# Changing a minibinder against RNA polymerase Rpb4

The target is RNA polymerase Rpb4 from *Thermogymnomonas acidicola*.

Target sequence: MRIRYRTIAETYEILHSKQSHSDPEKDSLAYCESFLKLKPEEARKAVKYIQEEFRVPEKVAVKLVDLKPVSRDELVAVLSSYGVMLDENNLSKMLDYFLGL

Starting binder: GKLNIIFYNDGDNNSAIYLGRDDDFGIPTTAVVEMSSKVLKALKALPEDKLAAAMEKIIAILEAEEEEEEEDDDDDEEEEEALLPIISKLNN

Computed backbone of the complex, before any changes:
């Protein structure tokens, strides 16, 4: 078995691509839709950039992209919750990236 | 209600999407677990509450293995063989 993490946008894409949906699946689609901030393609690119540029685990990159933080405090809160440490230059670089999305 | 676990096949892989895993930031974390048809069948037989508990255990095991960075295709098969009896016991 292997584990991957997906953004909400990517999860929505997977659910939406199915030919038909049960009533509970329709509820899950609506739930995912309420969190959408980026197109799936944009979310995938953002996750790849965050992982590769800052060498953070996939789970952390996915959470950051889903939150799309707009303040240093939000960014630090997420990173701290996962035990990820960035120096000040990388932290500012990451914040600038999200502000430009 | 919405489903917390959604089974998905992309042609070659059986996957379970775990949606709405708890977090402190108000946005669910979505994990995707790729598995064999044997594990998929065993999970589909579980009632919804036991399915969620089984998925949490599987995710915890896989996350611990990722931290150790000891991955091998043979280990994947042994892992599934060890899990199948546990999943079956939850159904009974």
């Amino acid at each position: 078995m292997r584990i991957r993490y997906r953004t909400i946008a990517e999860t929505y894409e997977i659910l939406h691509s199915k030919q038909s949906h049960s009533d509970p699946e329709k509820d899950s689609l609506a739930y995912c839709e309420s969190f959408l901030k980026l197109k799936p393609e944009e979310a995938r690119k953002a996750v790849k950039y965050i992982q590769e540029e800052f060498r953070v685990p996939e789970k952390v990159a996915v959470k950051l992209v889903d939150l799309k933080p707009v303040s240093r405090d939000e960014l630090v809160a997420v990173l701290s919750s996962y035990g990820v440490m960035l120096d000040e230059n990388n932290l500012s670089k990451m914040l600038d990236y999200f502000l430009g999305l | 209600g919405k489903l917390n676990i959604i089974f998905y096949n992309d042609g070659d892989n059986n996957s379970a999407i775990y949606l709405g895993r708890d977090d402190d930031f108000g946005i669910p974390t979505t994990a995707v677990v790729e598995m064999s048809s044997k594990v998929l069948k065993a999970l589909k037989a579980l009632p919804e509450d036991k399915l969620a508990a089984a998925m949490e255990k599987i995710i915890a095991i896989l996350e611990a293995e990722e931290e150790e960075e000891e991955e091998d295709d043979d280990d994947d098969e042994e892992e599934e063989e060890a899990l199948l009896p546990i999943i079956s016991k939850l159904n009974n």

Every structure and binding verdict here is a prediction from a modelled interface, not a measurement.

## Round 1: Thr29 to Leu, Asp76 to Ile

Q: The binder's loop residue Thr29 lies against target Tyr5 and Lys59 and hydrogen-bonds to Lys63. Asp76, in binder helix 3, grazes target Met1 and Arg2. What happens when both become hydrophobic?

A: The design ranks about level, so the start remains the running best. Leu29 loses the hydrogen bond but adds target Val62, and Ile76 rests on target Met1. Extra packing may offset the lost bond.

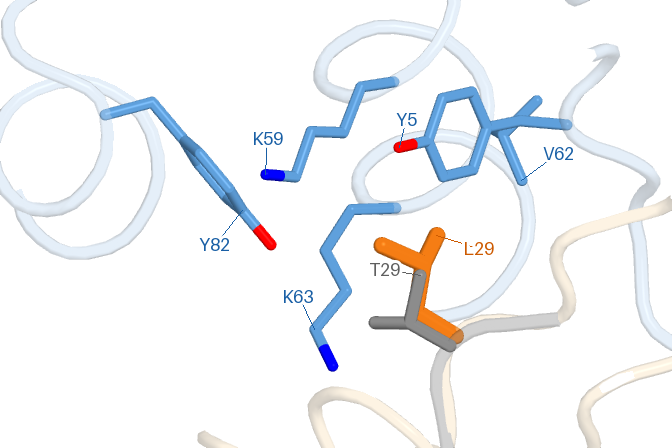
Thr29 to Leu near target Tyr5, Lys59, Val62 and Lys63, with the old side chain gray, the new one orange and target residues blue. These views use one predicted model apiece and draw its polar contacts as dashes; the text goes by what most predictions agree on, which may be fewer bonds.

## Round 2: Leu3 to Met, Val33 to Glu

Q: Loop residue Leu3 has no lasting target contact, while Val33, in binder strand 3, touches target Met1. How do methionine and glutamate fare?

A: This is a far poorer predicted binder and is dropped. It cannot be placed reliably on the target, so its contacts are unknown. A charge in Val33's nonpolar setting is a plausible cause.

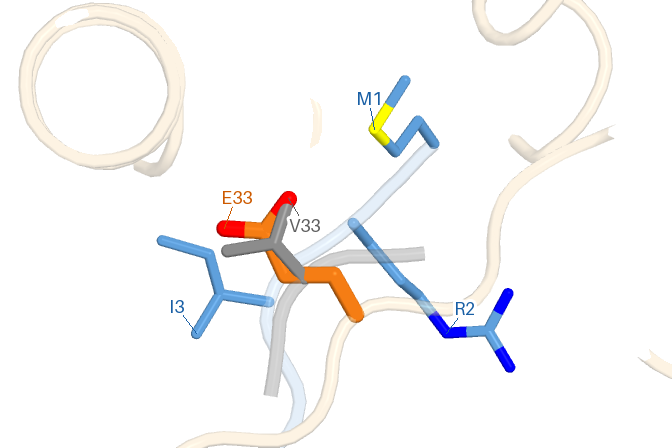
Val33 to Glu, with target Met1, Arg2 and Ile3.

## Round 3: Leu62 to Gln, Glu63 to Tyr

Q: In binder helix 2, Leu62 touches target Met1 and Ile3. Glu63 packs against and hydrogen-bonds to target Tyr5 and forms a salt bridge with Lys59. What follows from replacing both?

A: The design ranks lower and is set aside. Gln62 keeps only target Ile3, and Tyr63 merely leans on target Lys59. Losing the Met1 packing, the polar links or both probably accounts for the drop.

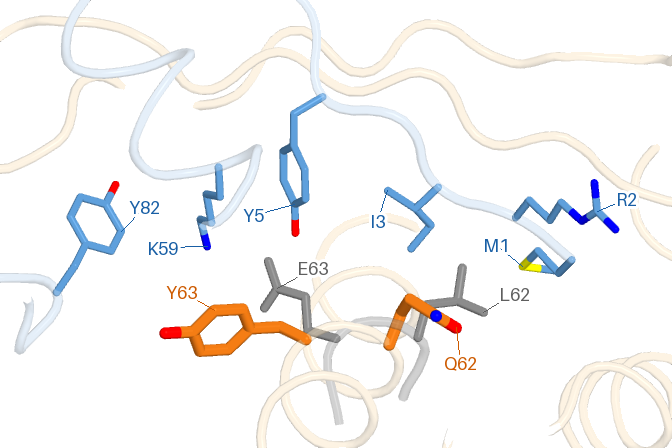
Leu62 to Gln and Glu63 to Tyr, with target Met1, Ile3, Tyr5 and Lys59.

## Round 4: Met35 to Tyr, Asp76 to Glu

Q: The binder's loop residue Met35 sits against target Met1, which Asp76 only brushes. What do an aromatic ring and a longer acid do here?

A: They give a far poorer predicted binder, and neither is kept. No dependable arrangement of the complex emerges. A rigid ring might fit less well than flexible methionine, but there are no contacts to confirm it.

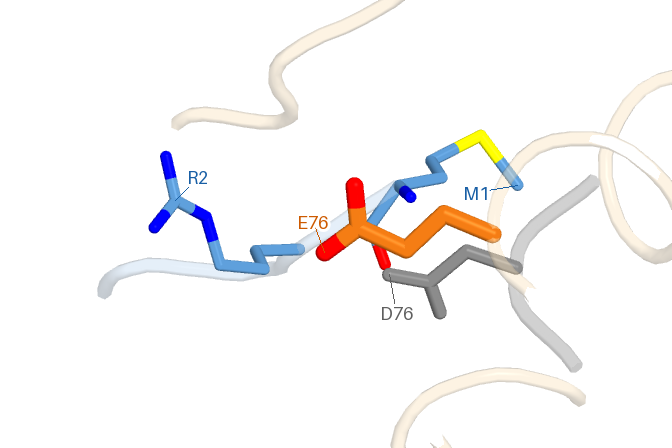
Asp76 to Glu, with target Met1 and Arg2.

## Round 5: Lys2 to Phe, Phe7 to Gln

Q: Binder Lys2, in a loop, grazes target Tyr31, and Phe7, in strand 1, grazes target Lys18. How does changing these fringe positions turn out?

A: The variant ranks lower, leaving the running best in place. Phe2 now packs against target Tyr31, while Gln7 only skims target Lys18 and Glu25. These contacts do not explain the decline.

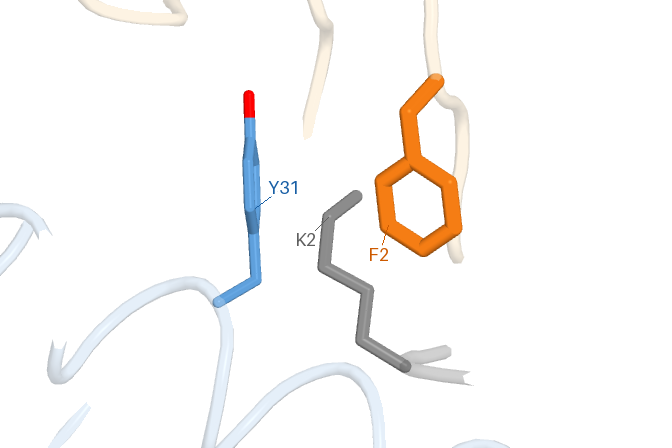
Lys2 to Phe beside target Tyr31, with the old binder laid onto the new pose.

## Round 6: Thr29 to Tyr, Ile59 to Tyr

Q: Binder Thr29 meets target Tyr5, Lys59 and Lys63, and Ile59, in helix 2, touches target Ile3. What comes of tyrosine at both positions?

A: The result is a poorer predicted binder and is discarded. Tyr59 reaches target Ile3 and Tyr5, but Tyr29 only grazes target Lys63. Hydrogen bonds from binder Ile27 and Glu63 also disappear. Since leucine is tolerated at 29, the rings may simply be too bulky.

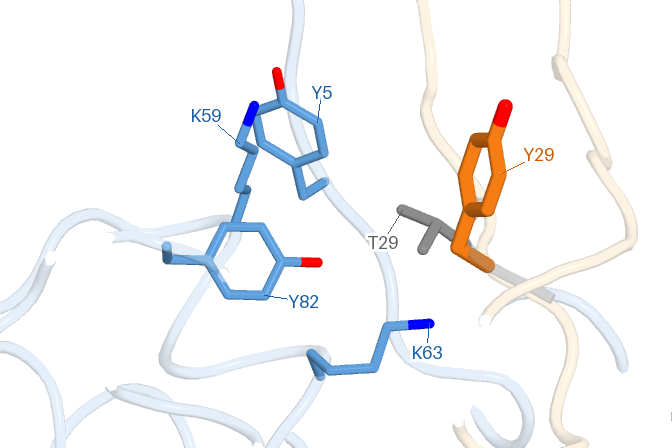
Thr29 to Tyr, with target Tyr5, Lys59, Lys63 and Tyr82.

## Round 7: Glu34 to Phe, Ile59 to Asp

Q: Glu34, in binder strand 3, pairs backbone to backbone with target Arg2, and Ile59 covers target Ile3. What if the first turns aromatic and the second acidic?

A: The design ranks lower and is not kept. Phe34 preserves the backbone bond and adds packing on target Arg2 and Arg4, but Asp59 makes no lasting contact. Losing hydrophobic cover for target Ile3 may outweigh the gain.

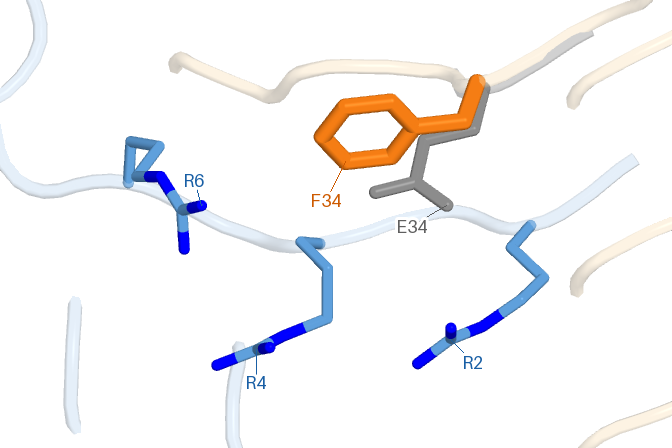
Glu34 to Phe, with target Arg2, Arg4 and Arg6.

## Round 8: Val33 to Ile, Glu34 to Pro

Q: Binder Val33 touches target Met1, next to Glu34's backbone bond with target Arg2. How does the strand take isoleucine and proline?

A: It makes a poorer predicted binder, so the start stands. Ile33 touches target Met1 and Ile3, but Pro34 loses the backbone bond. Proline has no amide hydrogen to donate, which likely disrupts the strand pairing.

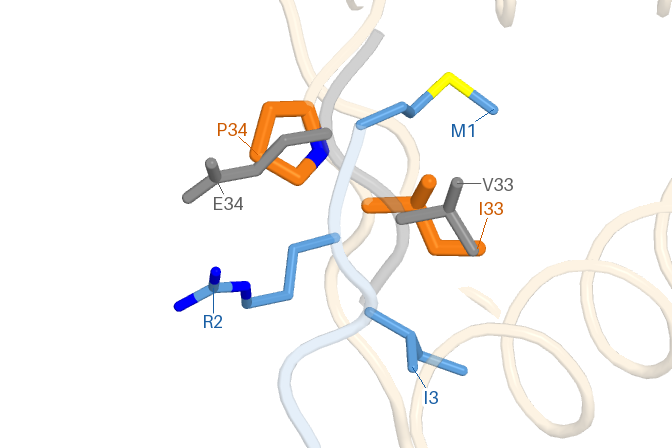
Val33 to Ile and Glu34 to Pro, with target Met1, Arg2 and Ile3.

## Round 9: Thr30 to Val, Pro85 to Gln

Q: Thr30, in binder strand 3, pairs with the backbone of target Arg6 and lies against Arg6 and Thr11. Binder Pro85, in helix 3, has no regular target partner. Where does this pair of changes rank?

A: It ranks about level and is not adopted. Val30 reproduces threonine's contacts, and Gln85 stays out of the interface. Valine has nearly threonine's shape, suggesting that the hydroxyl is dispensable.

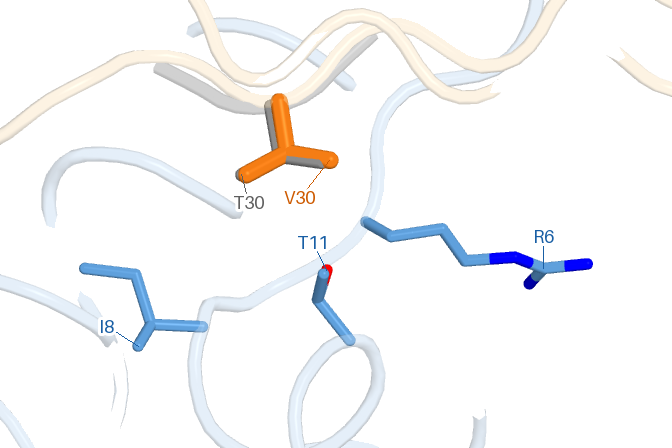
Thr30 to Val, with target Arg6, Ile8 and Thr11.

## Round 10: Thr30 to Val, Glu66 to Gln

Q: Binder Thr30, beside target Arg6 and Thr11, again becomes valine. This time Glu66, in helix 2 and without a lasting target contact, becomes glutamine. What is the result?

A: This is a better predicted binder and becomes the running best, carrying both changes forward. Val30 keeps the backbone pairing, while Gln66 touches target Ile3 and hydrogen-bonds to its backbone. Glutamine's amide can donate a hydrogen bond, unlike charged glutamate. Given round 9, Gln66 is the likelier source of the gain.

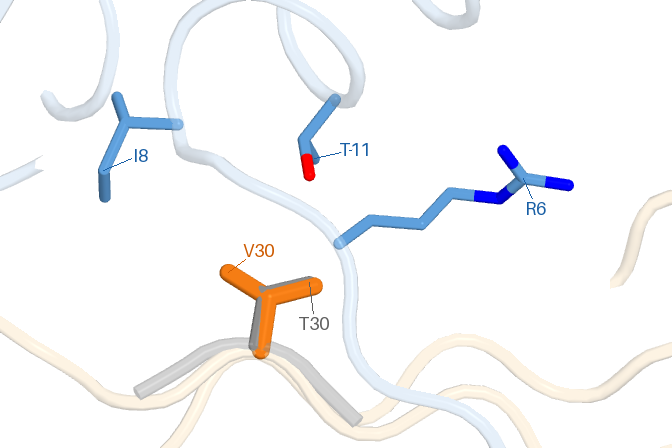
Thr30 to Val, shown among target Arg6, Ile8 and Thr11.

## Round 11: Ile17 to Val, Phe25 to Asn

Q: Ile17, in binder strand 2, touches target Ile14. Loop residue Phe25 lies on target Ala77, Val78 and Ser81. What happens when both shrink?

A: The ranking hardly moves, and the running best stays. Val17 just skims target Thr11, and Asn25 touches target Leu67. A new salt bridge from binder Asp73 to target Arg2 may compensate, or the lost packing may matter little.

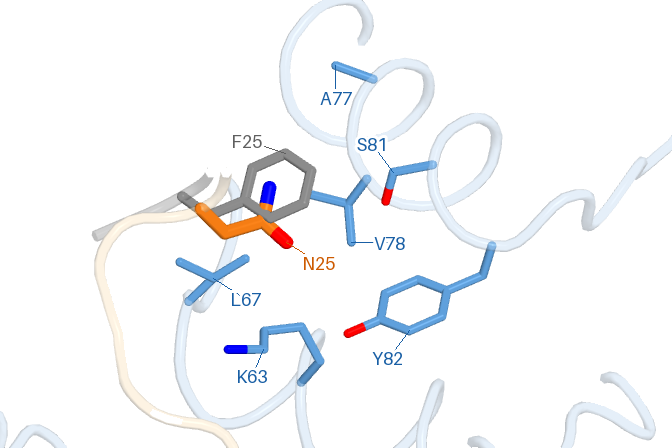
Phe25 to Asn, with target Leu67, Ala77, Val78 and Ser81.

## Round 12: Leu62 to Phe, Glu71 to Ala

Q: Binder Leu62 packs against target Met1 and Ile3, while loop residue Glu71 now only brushes target Met1 and Arg2. How do phenylalanine and alanine compare?

A: The design ranks lower and is dropped. Phe62 adds target Arg2, but Gln66 loses both its bond and its packing with target Ile3, and Asp76 loses a bond to the backbone of target Met1. The ring may crowd out useful neighbours.

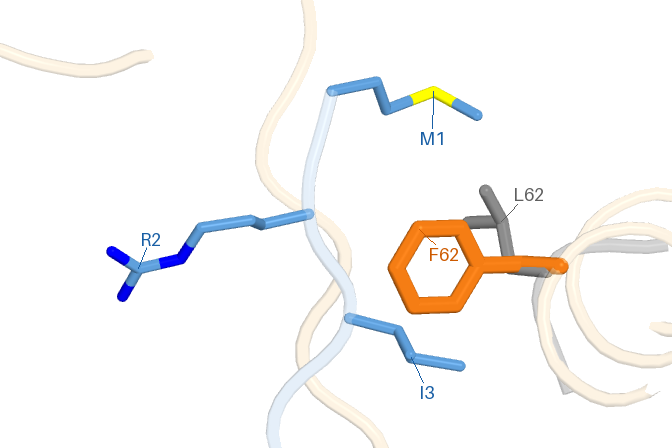
Leu62 to Phe, with target Met1, Arg2 and Ile3.

## Round 13: Ile27 to Trp, Val30 to Leu

Q: The binder's loop residue Ile27 nestles against target Phe35, Asp66 and Leu67, with its backbone bonded to Lys63. Val30 pairs with target Arg6 and touches Thr11. What does enlarging both do?

A: It yields a far poorer predicted binder, which is rejected. Trp27 touches target Ile8, Phe35 and Leu67, Leu30 touches only target Ile8, and both lose their backbone hydrogen bonds. The added bulk probably pushes the loop and strand out of position.

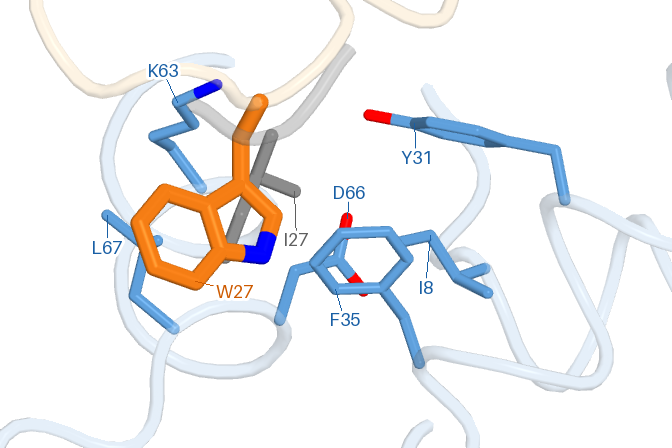
Ile27 to Trp, with target Ile8, Phe35, Lys63, Asp66 and Leu67.

## Round 14: Gly26 to Tyr, Val33 to Tyr

Q: Binder Gly26, in the loop, grazes target Phe35, and Val33 rests on target Met1. How do two tyrosines fare?

A: The variant ranks far lower and is not kept. Tyr26 still only grazes target Phe35, and Tyr33 shifts to target Ile3. Binder Leu3 and Asp22 lose hydrogen bonds to target Ser28 and Tyr31. Lost glycine flexibility or crowding at 33 could be responsible.

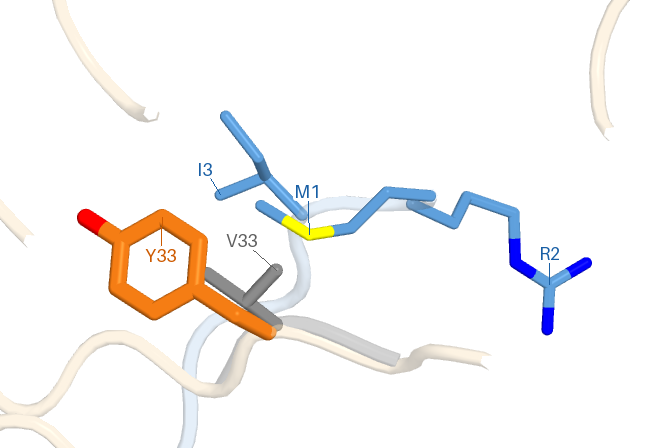
Val33 to Tyr, with target Met1, Arg2 and Ile3.

## Round 15: Phe25 to Tyr, Glu80 to Arg

Q: Binder Phe25 covers target Ala77, Val78 and Ser81, and Glu80, in helix 3, touches target Met1. What do an added hydroxyl and a reversed charge bring?

A: This is a comparable predicted binder, and the running best is unchanged. Tyr25 packs against target Leu67 and Val78 and hydrogen-bonds to Ser81 and the Ala77 backbone. Arg80 still touches target Met1, but binder Ile58, Asp76 and Glu79 no longer pack there, perhaps cancelling any gain.

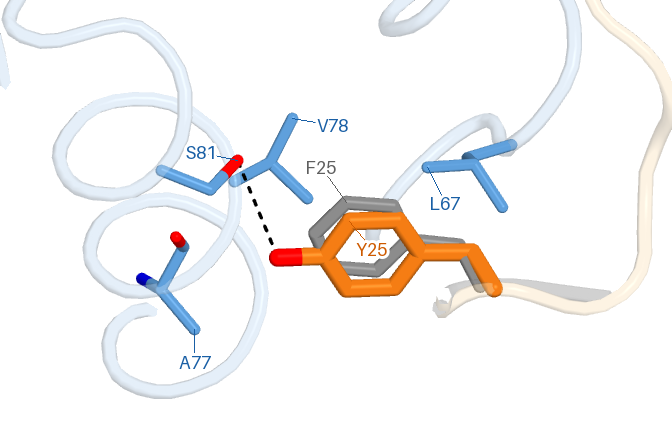
Phe25 to Tyr, with target Leu67, Ala77, Val78 and Ser81.

## Round 16: Leu3 to Met, Ile17 to Leu

Q: In the running best, Leu3 touches target Pro24 and bonds through its backbone to target Ser28. Binder Ile17 touches target Ile14. What follows these hydrophobic swaps?

A: The design ranks about the same and is not adopted. Met3 leaves the interface, binder Asn4 takes over bonding to target Ser28, and Leu17 moves to target Thr11. This edge seems adaptable, and its tolerance of Met3 points to Glu33 as the likelier problem in round 2.

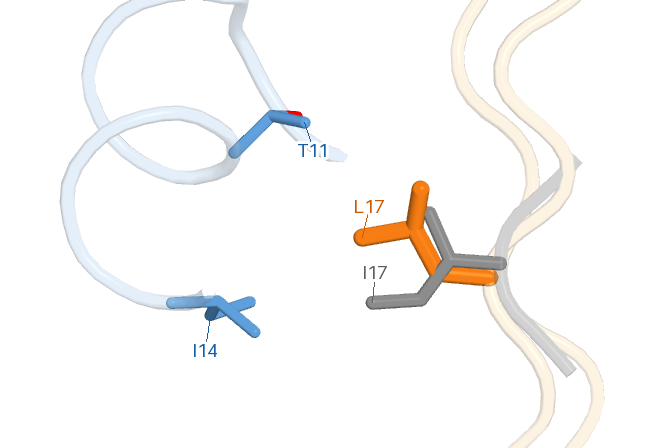
Ile17 to Leu, with target Thr11 and Ile14.

## Round 17: Pro28 to Ser, Asp76 to Gln

Q: The binder's loop residue Pro28 lies against target Ile8, Tyr31 and Phe35. Asp76 now touches target Met1 and bonds to its backbone. How do serine and glutamine fare?

A: The design ranks higher, and both changes enter the running best. Binder Ser28 keeps the packing on target Tyr31, and its backbone hydrogen-bonds to Tyr31 and Lys63. Gln76 touches target Met1 without the bond. Removing proline frees a backbone amide and may let the loop settle, though neither change is tested alone.

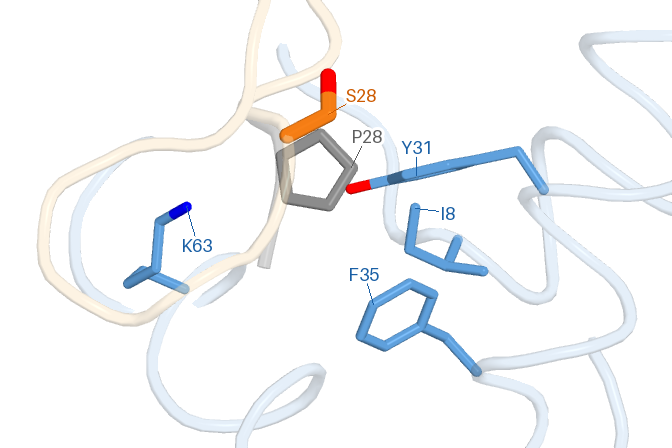
Pro28 to Ser, with target Ile8, Tyr31, Phe35 and Lys63.

## Round 18: Ile17 to Met, Ser28 to Gln

Q: Binder Ile17 now only brushes target Thr11, Ile14 and Leu15, while binder Ser28 bonds to target Tyr31 and Lys63. What do longer side chains do?

A: They make a poorer predicted binder and are dropped. Met17 packs against target Thr11 and Ile14, but target Lys63 loses both its hydrogen bond to position 28 and its salt bridge with binder Asp23. Glutamine may be too long to preserve the loop's fit.

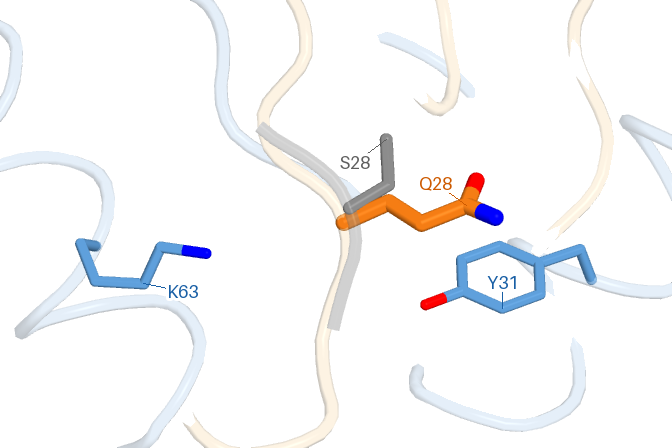
Ser28 to Gln, with target Tyr31 and Lys63.

## Round 19: Ala45 to Lys, Glu79 to Ile

Q: Ala45, in binder helix 1, has no lasting target contact, and Glu79, in helix 3, touches target Met1. What is the effect of lysine and isoleucine?

A: The rank is essentially unchanged, so neither is kept. Lys45 finds no partner and Ile79 only grazes target Met1. Binder Val39 replaces Met35 against that residue, suggesting some interchangeable packing around it.

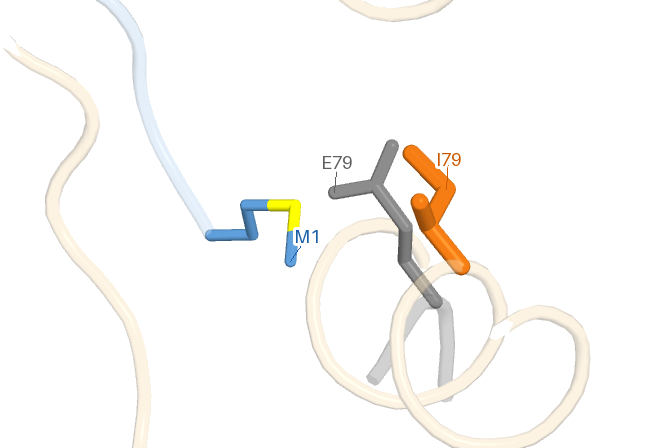
Glu79 to Ile, with target Met1.

## The final design

The overall best comes from round 17 and carries Pro28 to Ser, Thr30 to Val, Glu66 to Gln and Asp76 to Gln. It is a far better predicted binder than the start, and its interface is modelled with confidence.

Final sequence: GKLNIIFYNDGDNNSAIYLGRDDDFGISTVAVVEMSSKVLKALKALPEDKLAAAMEKIIAILEAEQEEEEEDDDDQEEEEEALLPIISKLNN

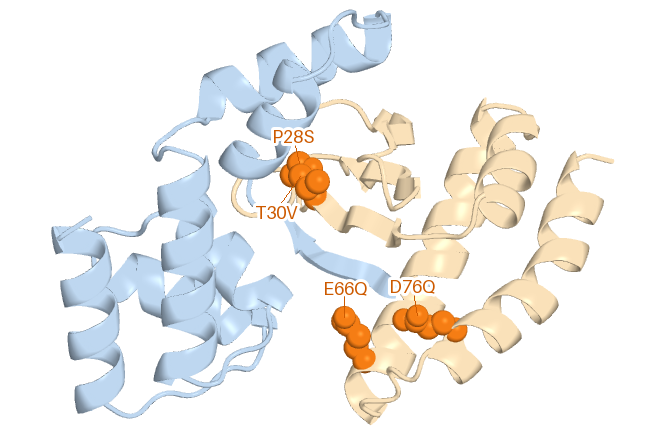
The whole final complex, with the target pale blue, the binder pale orange and side chains that differ from the start as orange spheres.

## What this target wants from a binder

The predictions favor a binder strand that pairs with the target's first strand, with Val30, Val32 and Glu34 bonding to the backbones of target Arg6, Arg4 and Arg2. Compact, branched side chains suit it: valine or threonine at 30, and valine at 33.

They also favor hydrophobic cover for target Met1 and Ile3, supplied by binder residues including Met35, Ile58, Ile59 and Leu62. Nearby, a neutral amide at 66 reaches the backbone of target Ile3, and glutamate at 63 engages target Tyr5 and Lys59.

In the binder's loop, the favored arrangement has a medium-sized hydrophobe at 27 against target Phe35 and Leu67, a small serine at 28 whose backbone bonds to target Tyr31 and Lys63, and an acid at 23 paired with that lysine. Binder positions 17 and 25 appear more forgiving.

Because the changes come in pairs, individual blame is uncertain. Still, the predictions favor avoiding acids at binder positions 33 and 59, proline at 34, longer side chains at 28 and 30, and large aromatic rings at 26, 27, 29, 33, 35, 59, 62 and 63.